The binder covers a largely helical surface on the N-terminal part of a tetratricopeptide repeat protein, where a patch of methionine, leucine and phenylalanine side chains is bordered by charged residues. The target sequence, which may be one domain of the protein, is: MLESLEKMLAKGVDNSLLRFGLGKGYLDLKDNAKAAEHLQRCVEFDPKYSAAWKLLGKAHQAQGDSASARQAWEKGIEAALAHGDKQAEKRDGSVPEKTRPPGLKQSPVGAGLPAMAAPRSIS

The starting design is a helical minibinder of 69 residues: PLSPAEEEREERIMSEMIRIFSPIVKNVDPEAYRKPMKIARKHAEKSPKIAEIVDFIAETFRERKRAAQ

The predicted pose of the binder on its target:
């Protein structure tokens, strides 16, 4: 998987999902420096991605950088609370004006379906 | 072994999957991705590389769903 993701990155595909995959792959290989690099870019794309912050802290801790690990884990907790996760809703009682975004950035239905269903541009 | 043209097609499919599914790191409706995932799984039947990407996307969906509970 890592080889494929790296090739995509080299060809200009760059988003939080790609960076998250690269970060996980390098953690599995114990390349914590590369994992931290990609996970840092992941959270720059999506600062509310609490799972990416958690893995970034893990990568920092595995490098012996406990200060950066703590900072990343603290930001992961803040991201979970700000993102409006159901876990965040259980914390101190309900916050009526949640940070749940409108659906403007969540219009993926059918966006890639033509490319996968009838892929002239793929072949 | 795949021909160069088949490899390029495989890479385009994987790149398109990463682009299409990139919003799943946010709080999204999983139902909106049911059809794209079904199509991706059909591609995965013939490509171990595509199958790895599908598995990664599926795991990411499960992690997001648990976090949203």
């Amino acid at each position: 998987m890592l080889e494929s993701l790296e090739k995509m990155l080299a060809k200009g595909v760059d988003n939080s999902l790609l960076r998250f995959g690269l970060g996980k792959g390098y953690l599995d290989l114990k390349d914590n420096a590369k994992a931290a690099e990609h996970l840092q870019r992941c959270v720059e794309f999506d600062p509310k991605y609490s799972a990416a912050w958690k893995l970034l802290g893990k990568a920092h801790q595995a490098q012996g950088d406990s200060a950066s690990a703590r900072q990343a884990w603290e930001k992961g907790i803040e991201a979970a609370l700000a993102h409006g996760d159901k876990q965040a809703e259980k914390r101190d009682g309900s916050v009526p004006e949640k940070t749940r975004p409108p659906g403007l950035k969540q219009s993926p239905v059918g966006a890639g379906l033509p490319a996968m269903a009838a892929p002239r541009s793929i072949s | 072994p795949l021909s160069p043209a088949e490899e390029e097609r495989e890479e385009r499919i994987m790149s398109e999957m990463i682009r299409i599914f990139s919003p799943i790191v946010k709080n999204v409706d999983p139902e909106a991705y049911r059809k794209p995932m079904k199509i991706a799984r059909k591609h995965a039947e013939k490509s171990p590389k595509i199958a790895e990407i599908v598995d990664f996307i599926a795991e990411t969906f499960r992690e997001r769903k648990r976090a949203a509970q």

All structures and binding effects described here are computed predictions, and none is an experimental measurement.

At the start, helix 1 of the binder sets M14 against target S4 and M8, and I18 against target M8, L17 and L18. Further along, R19 meets target V13, S22 meets target N15, and I24 and V25 rest on target L17, with V25 also reaching target Y49. On helix 3, E52 and I53 lie against target M1, while F56 covers target M1, L17, F20 and G21. Salt bridges link binder E11 to target K7 and K11, binder K26 to target D46, and binder E59 and E63 to target K24. Every replacement below is made in the binder, and each design is built on and compared with the best design so far.

The first design combines V to L at position 25 with V to E at position 28, and it ranks lower than the start. The binder adopts a different pose, in which L25 lies against target I77 and E78, away from the L17 and Y49 that valine met. Loop residue 28, previously without a stable partner, only grazes target R70. The effects of the two replacements cannot be separated here, and neither is kept.

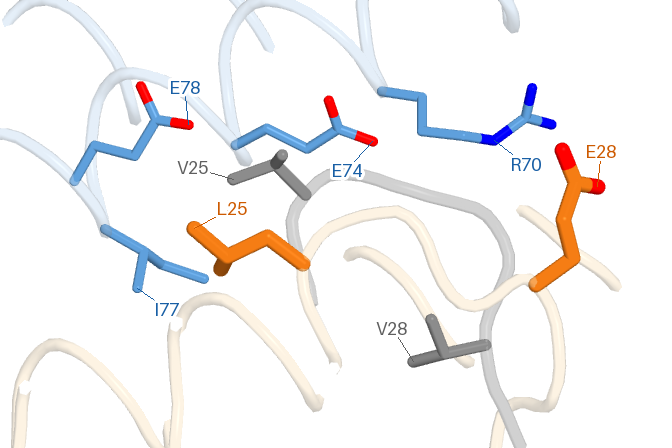
V to L at position 25 and V to E at position 28, with old side chains in gray, new ones in orange and target R70, E74, I77 and E78 in blue. These views use one predicted model apiece and draw its polar contacts as dashes; only those that persist from model to model count as bonds in the text.

E to R at position 7 is predicted to weaken binding greatly. This helix 1 glutamate has no lasting contact with the target, yet the arginine variant cannot be placed reliably. Charge reversal may disturb the binder's own electrostatics, but the contacts offer no explanation.

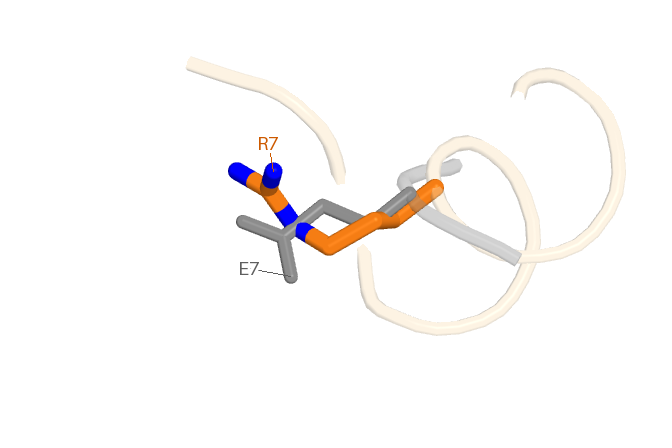
E to R at position 7, with no target residue near enough to be drawn.

With E to V at position 16, the design underperforms badly in silico. E16 is another helix 1 residue without a stable target partner, and the variant has no well-defined pose. Valine is branched at its beta carbon and forms helices poorly, so it may unsettle the helix that presents binder M14 and I18.

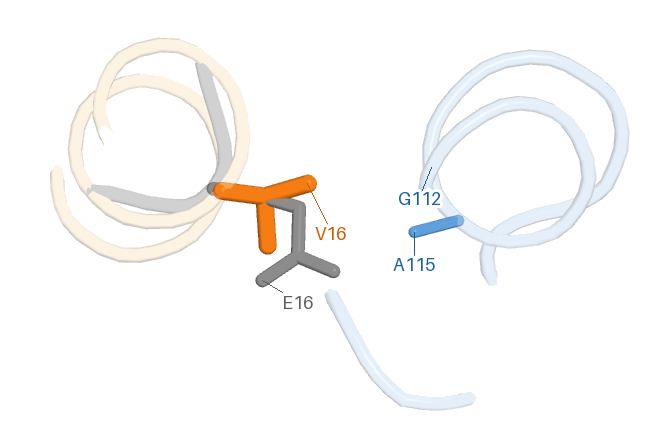
E to V at position 16, overlaid on the earlier pose, with target G112 and A115.

R to Y at position 64 ranks far lower. The arginine, on helix 3, makes no persistent target contact, whereas the tyrosine lies against target R70 and W73 in a different binding arrangement. An exposed aromatic ring may favor this alternative surface.

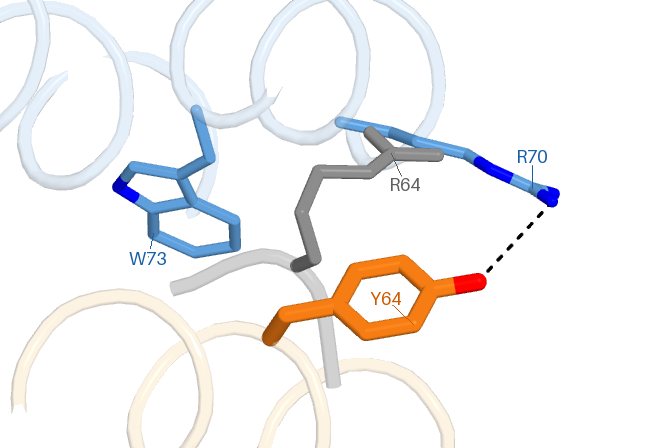
R to Y at position 64, with target R70 and W73.

A large loss of binding is also predicted for K to S at position 35. Neither side chain engages the target from this helix 2 site, although the binder docks differently. The contacts do not account for the result, and the starting design remains the best so far.

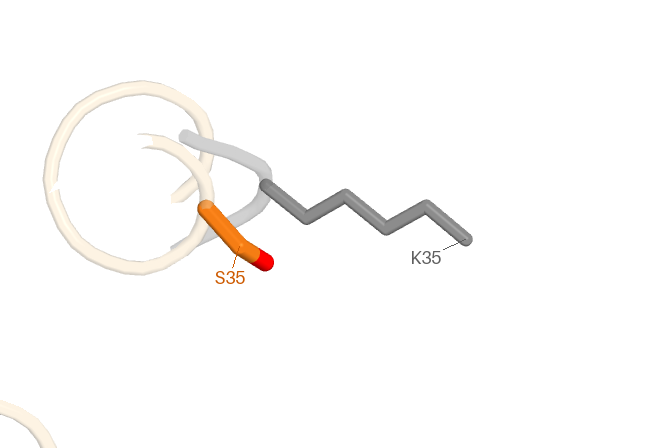
K to S at position 35, with no target residue within drawing range.

The next design pairs E to A at position 16 with R to K at position 64 and is predicted to strengthen binding. Neither position holds a stable target contact before or after, but the pose shifts, and binder N27 now rests against target H83 and hydrogen-bonds to it. The benefit appears indirect and cannot be assigned to either replacement. Alanine suits a helix better than the valine tried at 16, and lysine retains the charge that tyrosine removed at 64, which may explain the contrast. Both replacements are carried forward in the new best design so far.

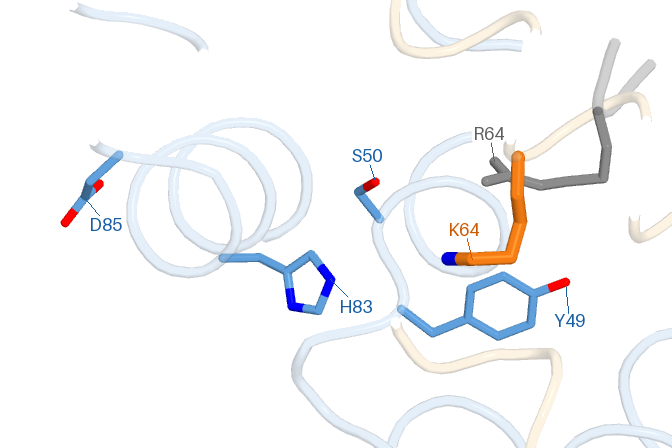
R to K at position 64, with target Y49, S50, H83 and D85.

S to G at position 15, together with K to R at position 49, ranks far lower. Beforehand, binder S15 brushes target M8 and V13 from helix 1, and K49 brushes target S4 from helix 3. Afterwards, no reliable pose emerges. With so little contact at stake, glycine loosening helix 1 is a plausible cause, though the arginine may contribute.

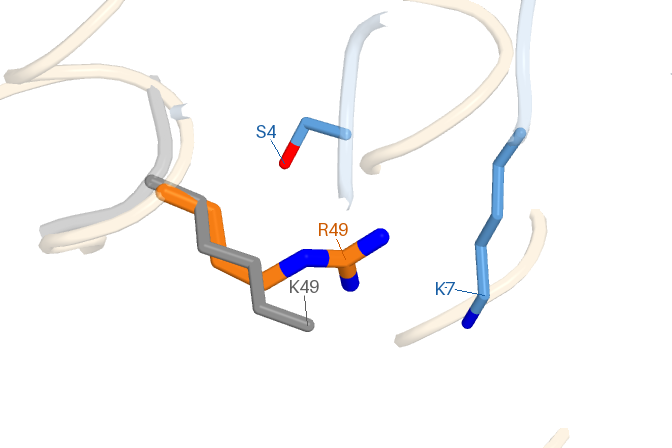
K to R at position 49, overlaid on the earlier pose, with target S4 and K7.

Combining F to Q at position 21 with I to Q at position 24 is predicted to weaken binding sharply. Both helix 1 residues meet target L17, F21 lightly and I24 more closely, and the variant has no settled placement. Polar amides are poor partners for a leucine, and removing two hydrophobic side chains may also loosen the binder's own core.

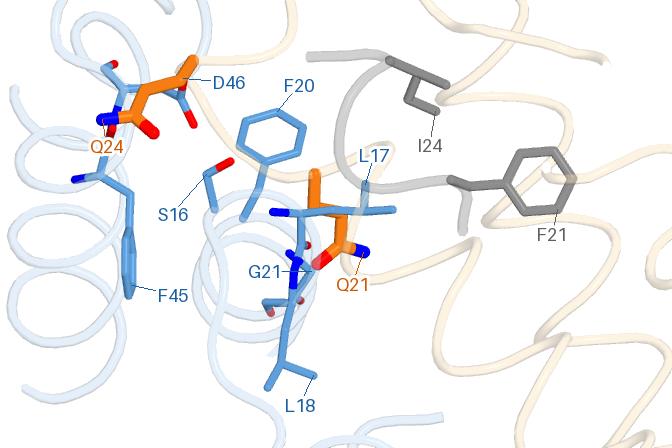
F to Q at position 21 and I to Q at position 24, overlaid on the earlier pose, with target residues including L17, F20 and F45.

A design carrying F to L at position 56 and A to V at position 68, both on helix 3, strongly underperforms in silico. L56 still meets target L17, F20 and G21 but no longer reaches M1, while position 68 remains without a stable partner. The pose shifts, separating binder I24 from target L17 and breaking the links from binder K26 and N27 to target D46 and H83. The smaller leucine probably fills the hydrophobic patch less well than the ring, although it is not tested alone.

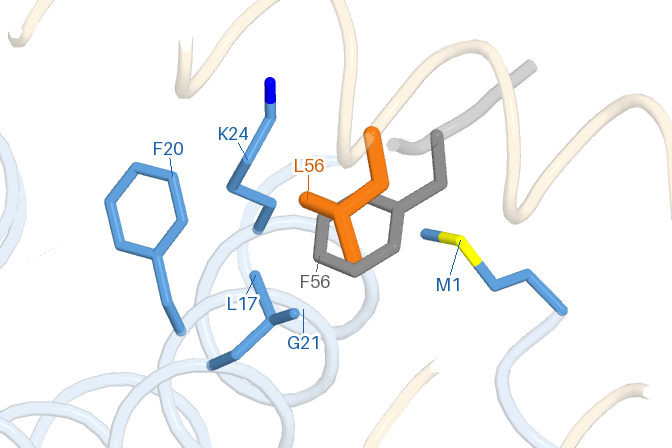
F to L at position 56, with target M1, L17, F20, G21 and K24.

E to H at position 63 with A to H at position 68 ranks much lower. Position 63 trades its salt bridge with target K24 for contact with target A51, H68 finds no lasting partner, and binder N27 loses its hydrogen bond to target H83. Histidine cannot supply the negative charge that suits a lysine, which may be part of the cost.

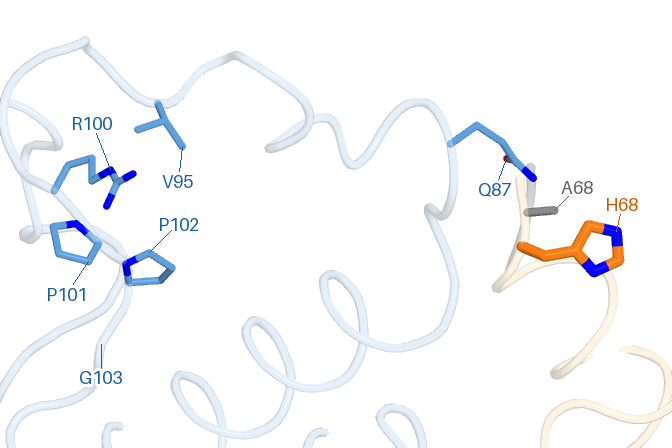
A to H at position 68, with target residues including Q87, V95 and R100.

For V to I at position 25 plus A to T at position 68, binding is predicted to weaken substantially. I25 keeps valine's contacts with target L17 and Y49 and adds S16 and D46, while T68 newly skims target Q87. However, binder I24 comes away from target L17. The larger side chain may displace its neighbor, but the contacts do not clearly explain so large a drop.

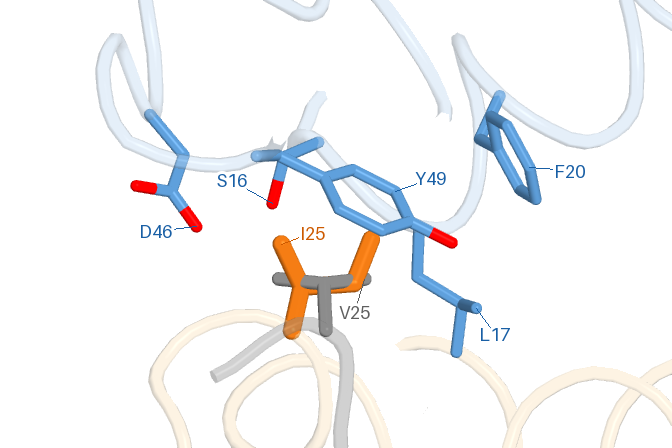
V to I at position 25, with target S16, L17, F20, D46 and Y49.

R to E at position 9 with V to G at position 28 leaves the ranking about the same. Neither the helix 1 site nor the loop site engages the target steadily in either form. As the pose shifts, binder K26 settles against target D46, K64 forms a salt bridge with that aspartate, and T60 meets target F20. Meanwhile, binder I24 and V25 leave target L17, and V25 also leaves Y49. Gains and losses seem to cancel, and the pair is not kept.

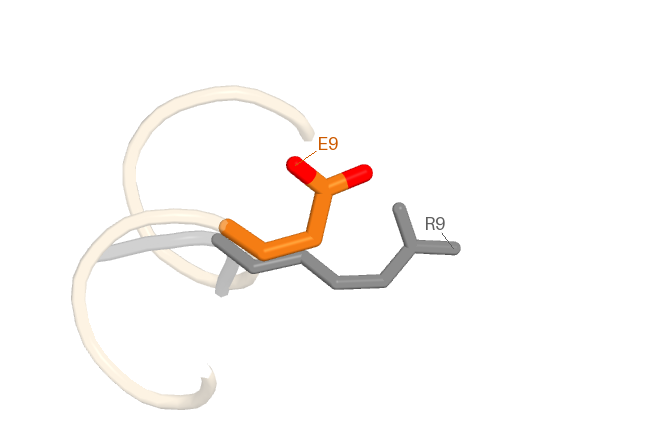
R to E at position 9, with no target residue close enough to appear.

F to L at position 21 combined with E to P at position 59 underperforms by a wide margin in silico. Binder F21 had a light contact with target L17, and E59 a salt bridge with target K24, but the variant yields no dependable pose. Proline lacks the backbone amide hydrogen that a helix needs and may distort helix 3, though an effect of the leucine cannot be excluded.

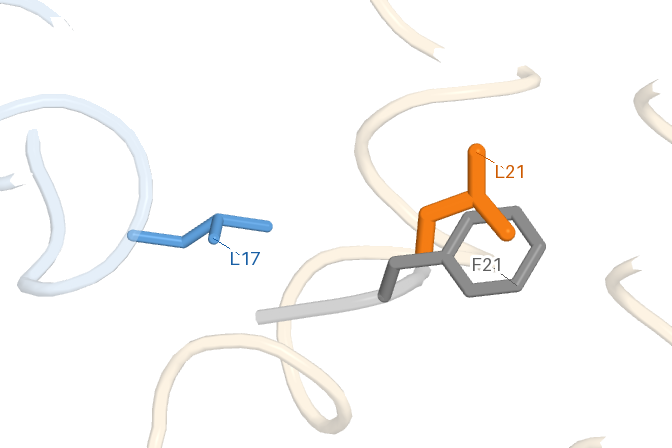
F to L at position 21, overlaid on the earlier pose, with target L17.

The design with E to S at position 11 and I to V at position 18 ranks far lower. Binder E11 had paired with target K7 and K11, and I18 had nestled among target M8, L17 and L18. The variant cannot be positioned with confidence. Serine removes the charge and valine shortens the hydrophobic side chain, so either could deprive helix 1 of an anchor.

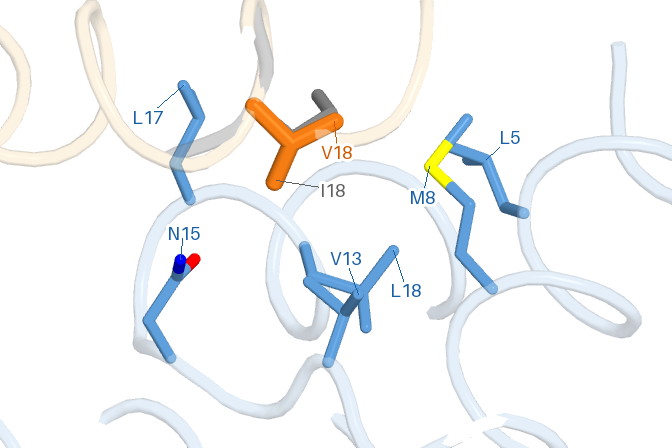
I to V at position 18, overlaid on the earlier pose, with target residues including M8, L17 and L18.

V to E at position 28, on its own, outperforms the best design so far in silico. Where valine had no stable partner, glutamate reaches from the loop to hydrogen-bond with target H83, a natural match between a carboxylate and a histidine ring. In the shifted pose, binder S22 meets target L17, and K26 hydrogen-bonds to the backbone of target F45 while lying against D46 without the former salt bridge. Binder I24 leaves target L17, and V25 leaves target Y49. The earlier loss with this replacement may therefore reflect the accompanying L25 or the absence of A16 and K64. E28 is carried forward.

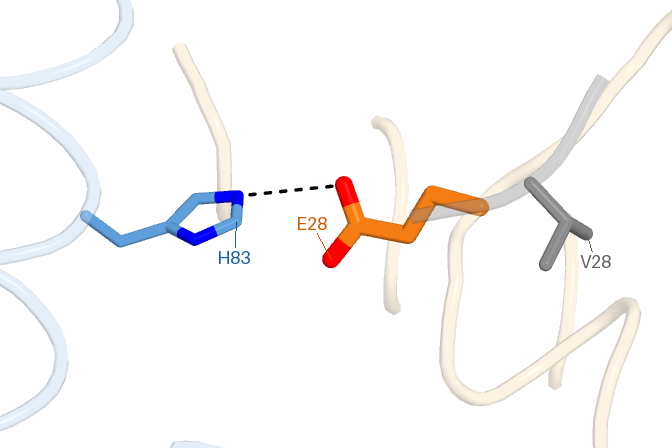
V to E at position 28, with target H83.

E to R at position 59 has little predicted effect on binding. The salt bridge to target K24 disappears and the arginine finds no steady partner, but binder E63 takes over the pairing. The two helix 3 glutamates seem able to cover for one another. The replacement is not retained.

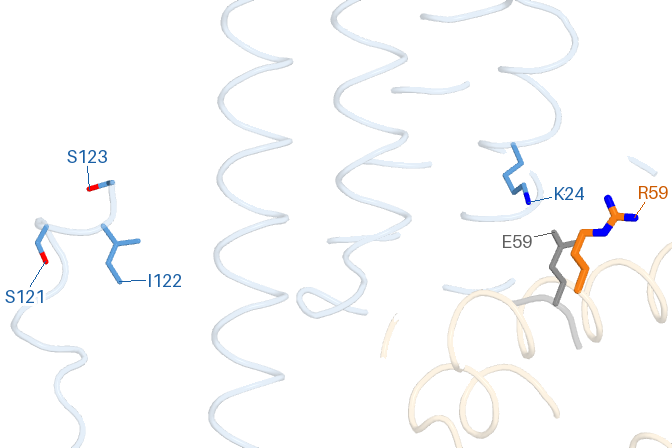
E to R at position 59, with target K24, S121, I122 and S123.

A to L at position 68 ranks about level with the best design so far. The alanine now grazes target H83 and G84, and leucine makes fuller contact with H83. Extra packing at the tip of helix 3 apparently adds little, and alanine stays.

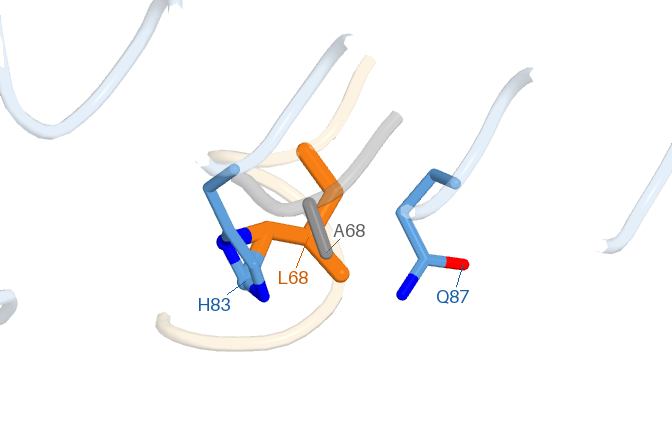
A to L at position 68, with target H83 and Q87.

With S to L at position 15, performance in silico is essentially unchanged. Leucine lies against target M8, K11 and V13, where serine only brushed M8 and V13. The contacts do not show why the closer fit brings no gain, and the replacement is not kept.

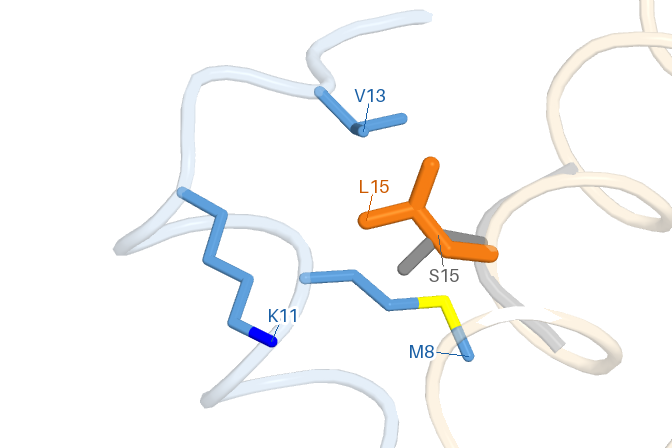
S to L at position 15, with target M8, K11 and V13.

The best design overall carries E to A at position 16, V to E at position 28 and R to K at position 64. It ranks higher than the start and has a confidently predicted interface. Its sequence is: PLSPAEEEREERIMSAMIRIFSPIVKNEDPEAYRKPMKIARKHAEKSPKIAEIVDFIAETFREKKRAAQ

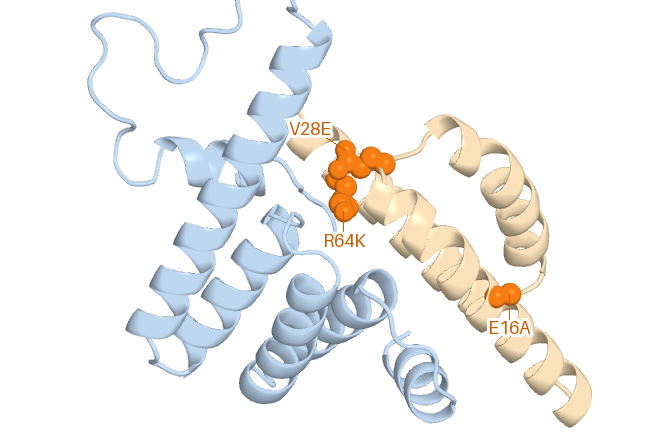
The whole final complex, with the target in pale blue, the binder in pale orange and the side chains that differ from the start as orange spheres.

For this target, the predictions favor a hydrophobic center built from a full-sized aliphatic side chain at binder position 18, facing target M8, L17 and L18, and an aromatic ring at 56, spanning target M1, L17, F20 and G21. Binder M14, R19, S22, E52, I53 and T60 complete the packing. Around this center, they favor an acid at 11 for target K7 and K11, an acid at 59 or 63 for target K24, lysines at 26 and 64 near target F45, D46 and Y49, and a loop glutamate at 28 for target H83. Of these, only the benefit of E28 is isolated by a single replacement.

Added bulk at 15 or leucine at 68 brings no predicted gain. The predictions disfavor designs with valine at 16, glycine at 15 or proline at 59, all poor helix formers, and those with polar residues at 21 and 24, larger side chains at 25 or smaller ones at 18 and 56, although most of this evidence comes from paired replacements. They also disfavor arginine at 7, serine at 35 and tyrosine at 64, so positions that start without a target contact cannot be assumed free to change.